# Mutating a minibinder against a grasshopper odorant binding protein

The target is odorant binding protein 4 from Acrididae: MKSYFAFVFAAVALFAVAKADPAKLKQAVEKCKASENLDSLDGIKANRQPFTSEEKCFLGCMTLDMKFLSADGQYDAASTKQMINNCEHLKDKPDEKSAALAVADDCGKTVTGCNGYCECGPMTVGCLIKGMMAKGYEESFARIDKVLQKLDG

The starting binder has 70 residues: MTEEEIAYLARLLNFMSSNISDMSPEEREPMKEALLRLAEKEFKENGSPDIDEKVAIFRKWLDEIEAKHN

The target site combines a hydrophobic patch (I129, M133, F141), charged helical residues (K130, E138, D145) and a polar loop (N47, Q49). The binder faces it with two helices and their connecting loop, and serves as the first lead. Every structure here is predicted, and every verdict on binding is calculated from those structures rather than measured.

## R11L + N14L

Problem: In binder helix 1, R11 forms a salt bridge with target D145 and touches A46 and Q149, while N14 hydrogen-bonds to target A46 and N47. Can leucines serve instead?

Solution: The design ranks far worse, with no reliable placement on the target. Leucine offers neither charge nor side-chain hydrogen bonds, a likely reason.

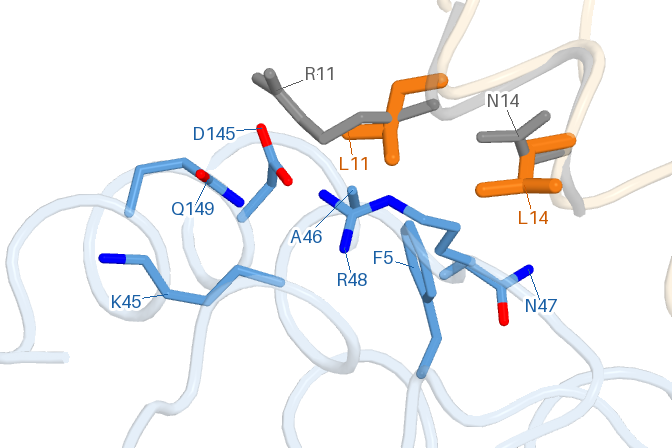
R11L + N14L overlaid on the earlier pose near target A46, N47 and D145, with old side chains gray, new ones orange and target residues blue. In every panel, a dashed line is a polar contact in that particular model; the text counts only contacts that most of the models share.

## Y8V + A34Y

Problem: Y8 in helix 1 rests against target D145, and A34 in helix 2 against target E138. What if one shrinks and the other grows?

Solution: A large predicted loss follows, and the docking becomes uncertain. Tyrosine may crowd E138, or valine may fall short of D145.

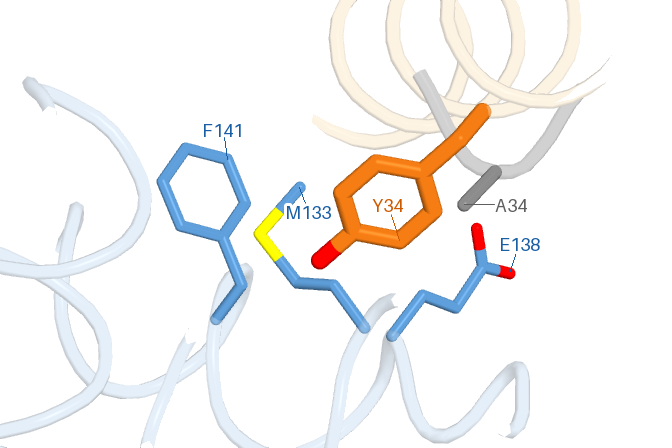
A34Y beside target M133, E138 and F141.

## R11I + F15E + L38Y

Problem: R11 pairs with target D145, F15 lies on target I129 and M133, and L38 meets target E138 and F141. How do these replacements fare?

Solution: The calculation strongly disfavors them and finds no dependable pose. Putting a charge on the hydrophobic patch is probably costly, although all three mutations may contribute.

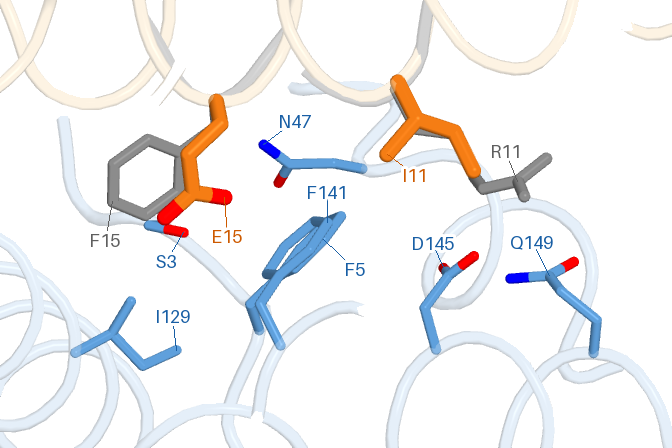
R11I + F15E overlaid on the earlier pose near target I129, F141 and D145.

## R11L + D22N + E45R

Problem: Besides R11's salt bridge, this alters loop residue D22, whose backbone bonds to target K130, and helix 2 residue E45, which grazes target K146. Do the charge changes help?

Solution: The design is far inferior by the score and has no trustworthy pose. Removing R11 is again suspect, and R45 might repel target K146.

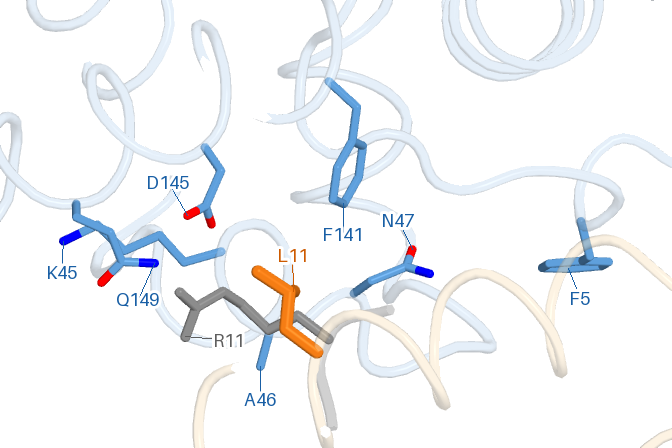
R11L near target A46, D145 and Q149.

## D22N + L35F + L38F

Problem: D22 bonds to target K130. In helix 2, L35 touches target M133, and L38 touches target E138 and F141. Is there room for rings?

Solution: This ranks far worse, with its position unresolved. Rigid phenylalanines may fit poorly where leucines sat.

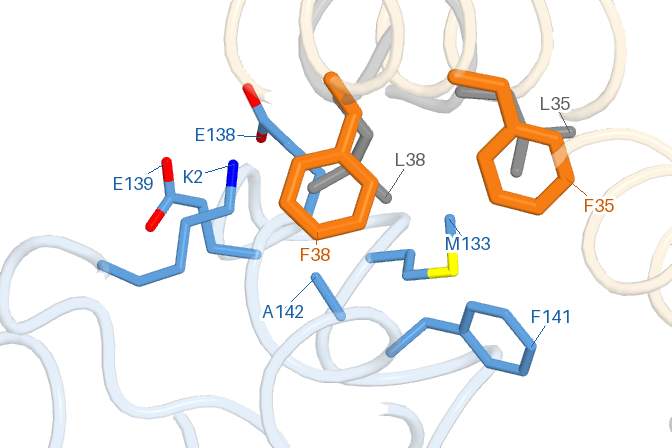
L35F + L38F near target M133, E138 and F141.

## F15Y + L38K

Problem: F15 covers target I129 and M133, while L38 adjoins target E138 and F141. Do a hydroxyl and a positive charge suit these places?

Solution: The predicted loss is large, and no convincing complex emerges. Burying polar groups plausibly costs more than any attraction to E138 returns.

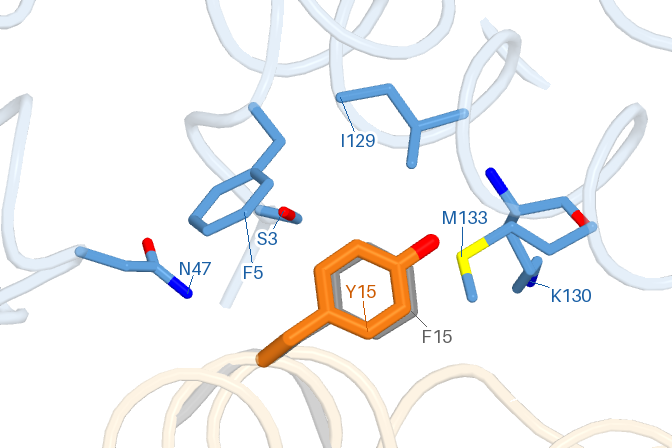
F15Y overlaid on the earlier pose near target I129 and M133.

## D22N + L38M + E45Y

Problem: D22 bonds to target K130, L38 contacts target E138 and F141, and E45 brushes target K146. What does this combination do?

Solution: The ranking is essentially unchanged, so the current lead stays. The pose shifts, N22 keeps the backbone bond, and Y45 finds no steady partner. M38 retains leucine's contacts and adds target A142, suggesting that a flexible nonpolar chain fits here.

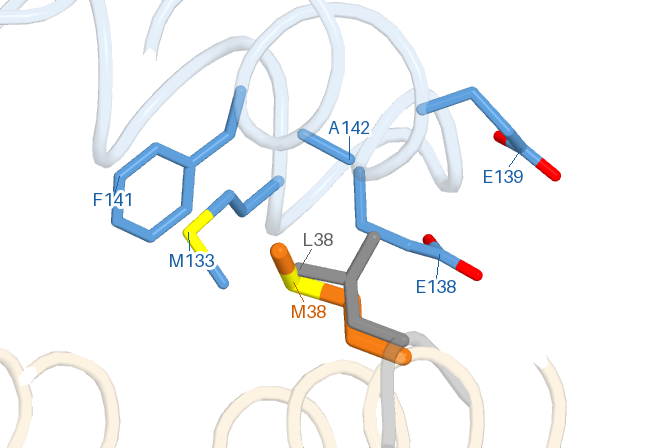
L38M near target E138, F141 and A142.

## Y8M + L35R

Problem: Y8 leans on target D145, and L35 on target M133. Can methionine and arginine take over?

Solution: The design is heavily disfavored by the calculation, without a credible pose. Arginine's charge probably suits M133 poorly, though losing Y8 may also matter.

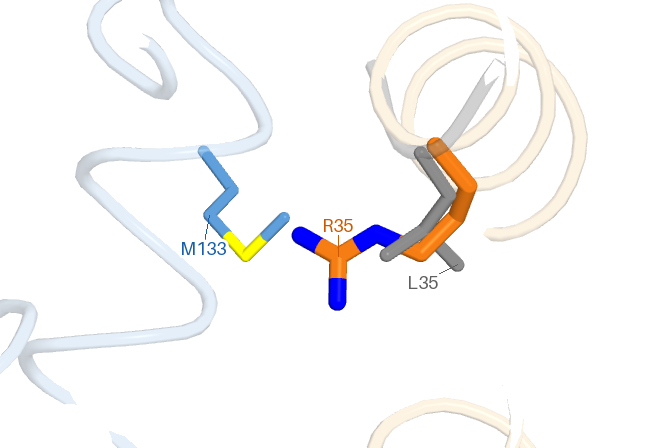
L35R overlaid on the earlier pose beside target M133.

## F15W + N19F + K41S

Problem: F15 sits on target I129 and M133. N19, a helical turn away, hardly reaches target G126, and K41 in helix 2 skims target E139. What follows from larger rings and a smaller polar residue?

Solution: A large predicted gain makes this the current lead. W15 contacts target N47, I129 and F141, F19 covers I129, K130 and M133, and S41 hydrogen-bonds to E139. Binder M31 and L38 reach target A134 and A142, respectively, and E45 pairs with target K146, although S18 loses its bond to target Q49. Fuller coverage of the hydrophobic patch is a likely reason, but the mutations share the credit.

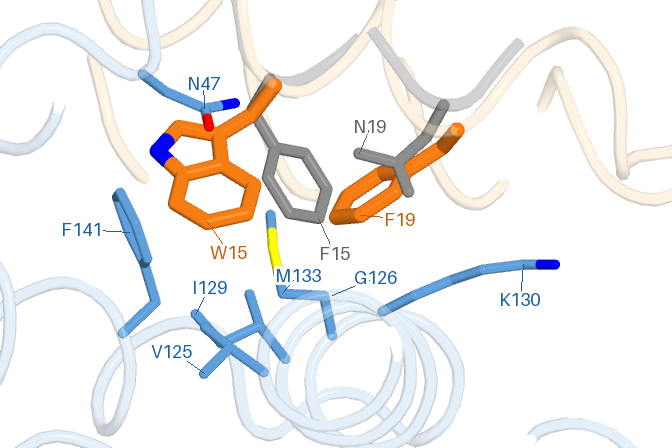
F15W + N19F against target N47, I129, K130, M133 and F141.

## R11S + D22A

Problem: The current lead retains R11's salt bridge to target D145 and D22's backbone bond to target K130. Will small residues suffice?

Solution: The result ranks far worse. S11 touches only target A46, and A22 scarcely meets K130. The binder shifts, with L12 and W15 leaving target F141 and F19 leaving M133. The polar links may help hold the hydrophobic contacts in register.

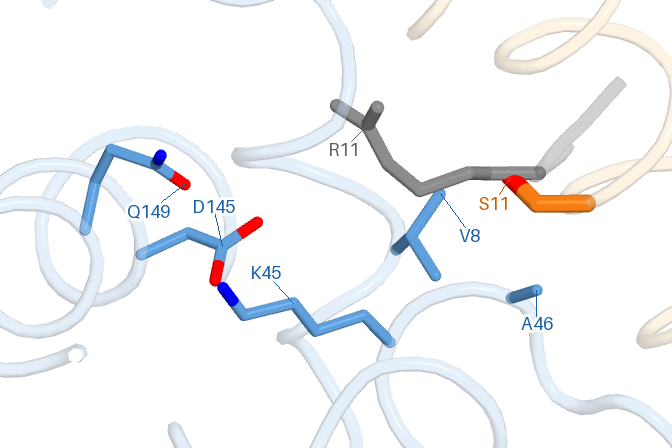
R11S near target A46, D145 and Q149.

## F19T + A34S

Problem: F19 spans target I129, K130 and M133, and A34 touches target E138. What do small hydroxyl-bearing residues offer?

Solution: They are far inferior by the score. T19 makes no lasting contact, and W15 trades target N47 for K130 and M133. S34 bonds to the backbone of M133, but that apparently cannot replace the ring's packing.

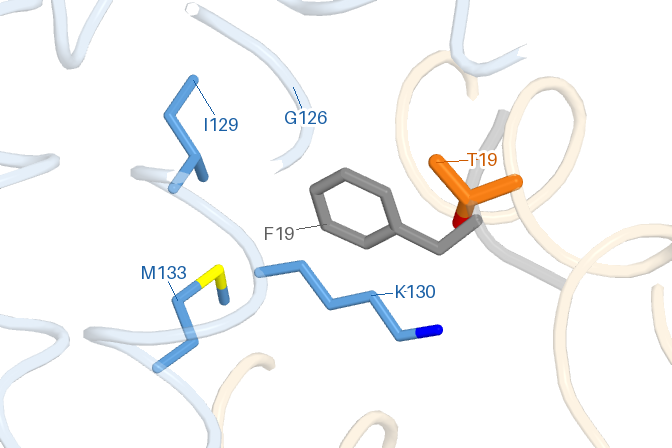
F19T near target I129, K130 and M133.

## N14Y + S41D

Problem: N14 hydrogen-bonds to target A46 and N47, and S41 to target E139. Can other polar residues fill these roles?

Solution: The prediction is a large loss, with no well-defined pose. Tyrosine may be too long for asparagine's bonds, and aspartate may repel E139.

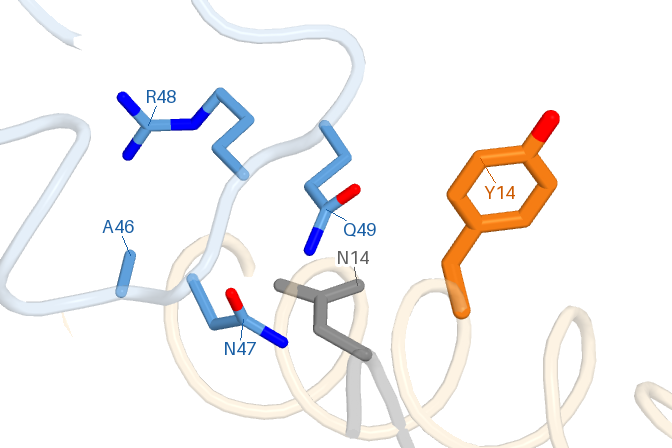
N14Y overlaid on the earlier pose near target A46 and N47.

## I6L + W15Y + F19Y

Problem: I6 in helix 1 has no steady target contact, while W15 and F19 together cover target N47, I129, K130, M133 and F141. Are aromatic residues interchangeable?

Solution: The calculation strongly disfavors this design. L6 stays uninvolved, Y15 keeps only target I129, and Y19 touches only G126. Ring shape and added hydroxyls probably both matter.

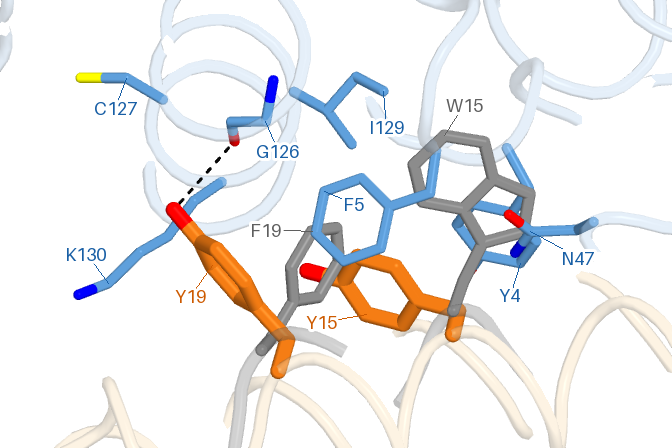
W15Y + F19Y near target N47, G126 and I129.

## S18H + E45D

Problem: S18 in helix 1 lightly touches target N47 and Q49, and E45 forms a salt bridge with target K146. What happens when one lengthens and the other shortens?

Solution: The design ranks worse. H18 hydrogen-bonds to Q49, but D45 barely reaches K146. N14 also loses its backbone bond to N47, and F19 leaves target M133. These losses seem to outweigh the new bond.

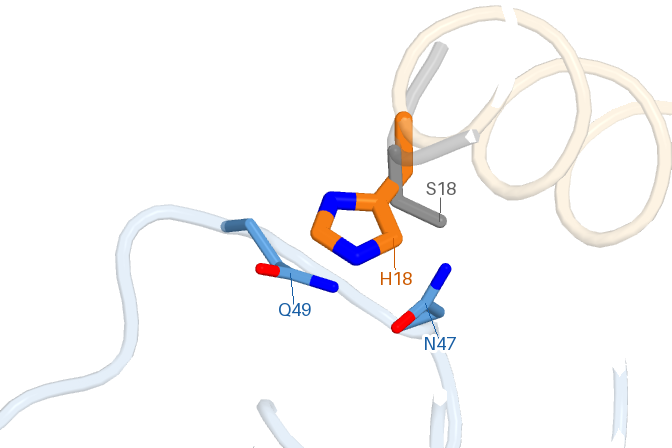
S18H beside target N47 and Q49.

## E33Q + L35M

Problem: In helix 2, E33 lacks a steady target partner and L35 lies against target M133. Do conservative mutations matter?

Solution: This design is superior by the score and becomes the current lead. Q33 remains unengaged and M35 still touches M133, so the contacts do not explain the predicted gain.

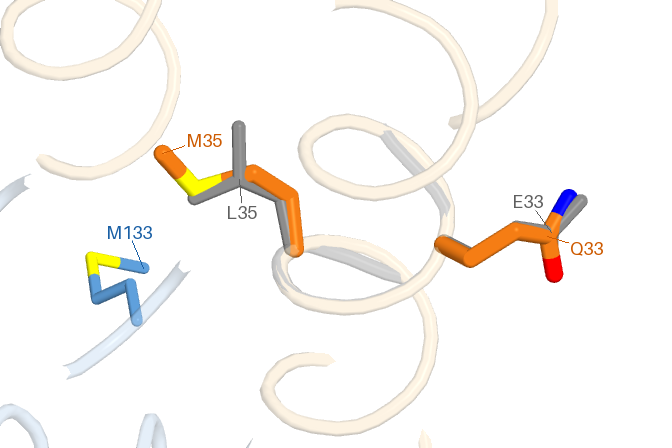
E33Q + L35M with target M133.

## W15F + F19L + R37Q

Problem: W15 and F19 cover the target's hydrophobic patch, and R37 in helix 2 forms a salt bridge with target E138. Can smaller residues do their work?

Solution: A large predicted loss results, and the placement is unreliable. Reduced nonpolar surface and the missing charge could each contribute.

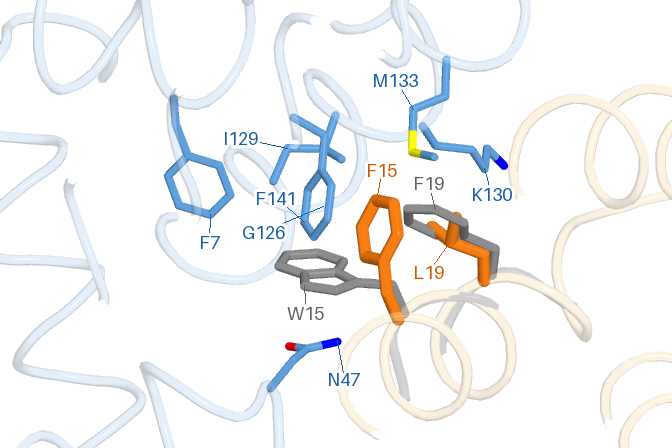
W15F + F19L overlaid on the earlier pose near target I129, M133 and F141.

## What the target wants

The best design carries F15W + N19F + E33Q + L35M + K41S and ranks far better than the start, with a confidently predicted interface: MTEEEIAYLARLLNWMSSFISDMSPEEREPMKQAMLRLAESEFKENGSPDIDEKVAIFRKWLDEIEAKHN

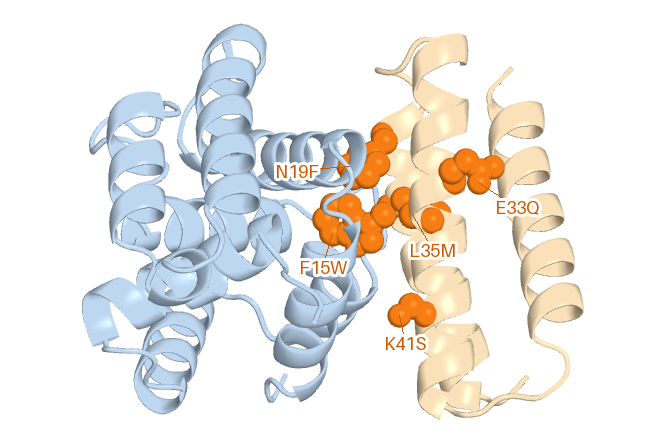
The final complex, with the target pale blue, the binder pale orange and mutated side chains as orange spheres.

The predictions favor large hydrophobic rings at binder positions 15 and 19, with tryptophan and phenylalanine covering target I129, K130, M133 and F141. Binder L12, M23, M31, M35 and L38 surround them with nonpolar packing, and small A34 sits against target E138. At the edges, the favored designs keep R11 paired with target D145, R37 with target E138, and N14 bonded to target A46 and N47.

The calculation disfavors designs that remove those polar links, put tyrosine at 15 or 19, shrink F19, place a charge at 15, or put rings or positive charges at 35 or 38. Because every design combines mutations, these preferences are inferences about individual positions.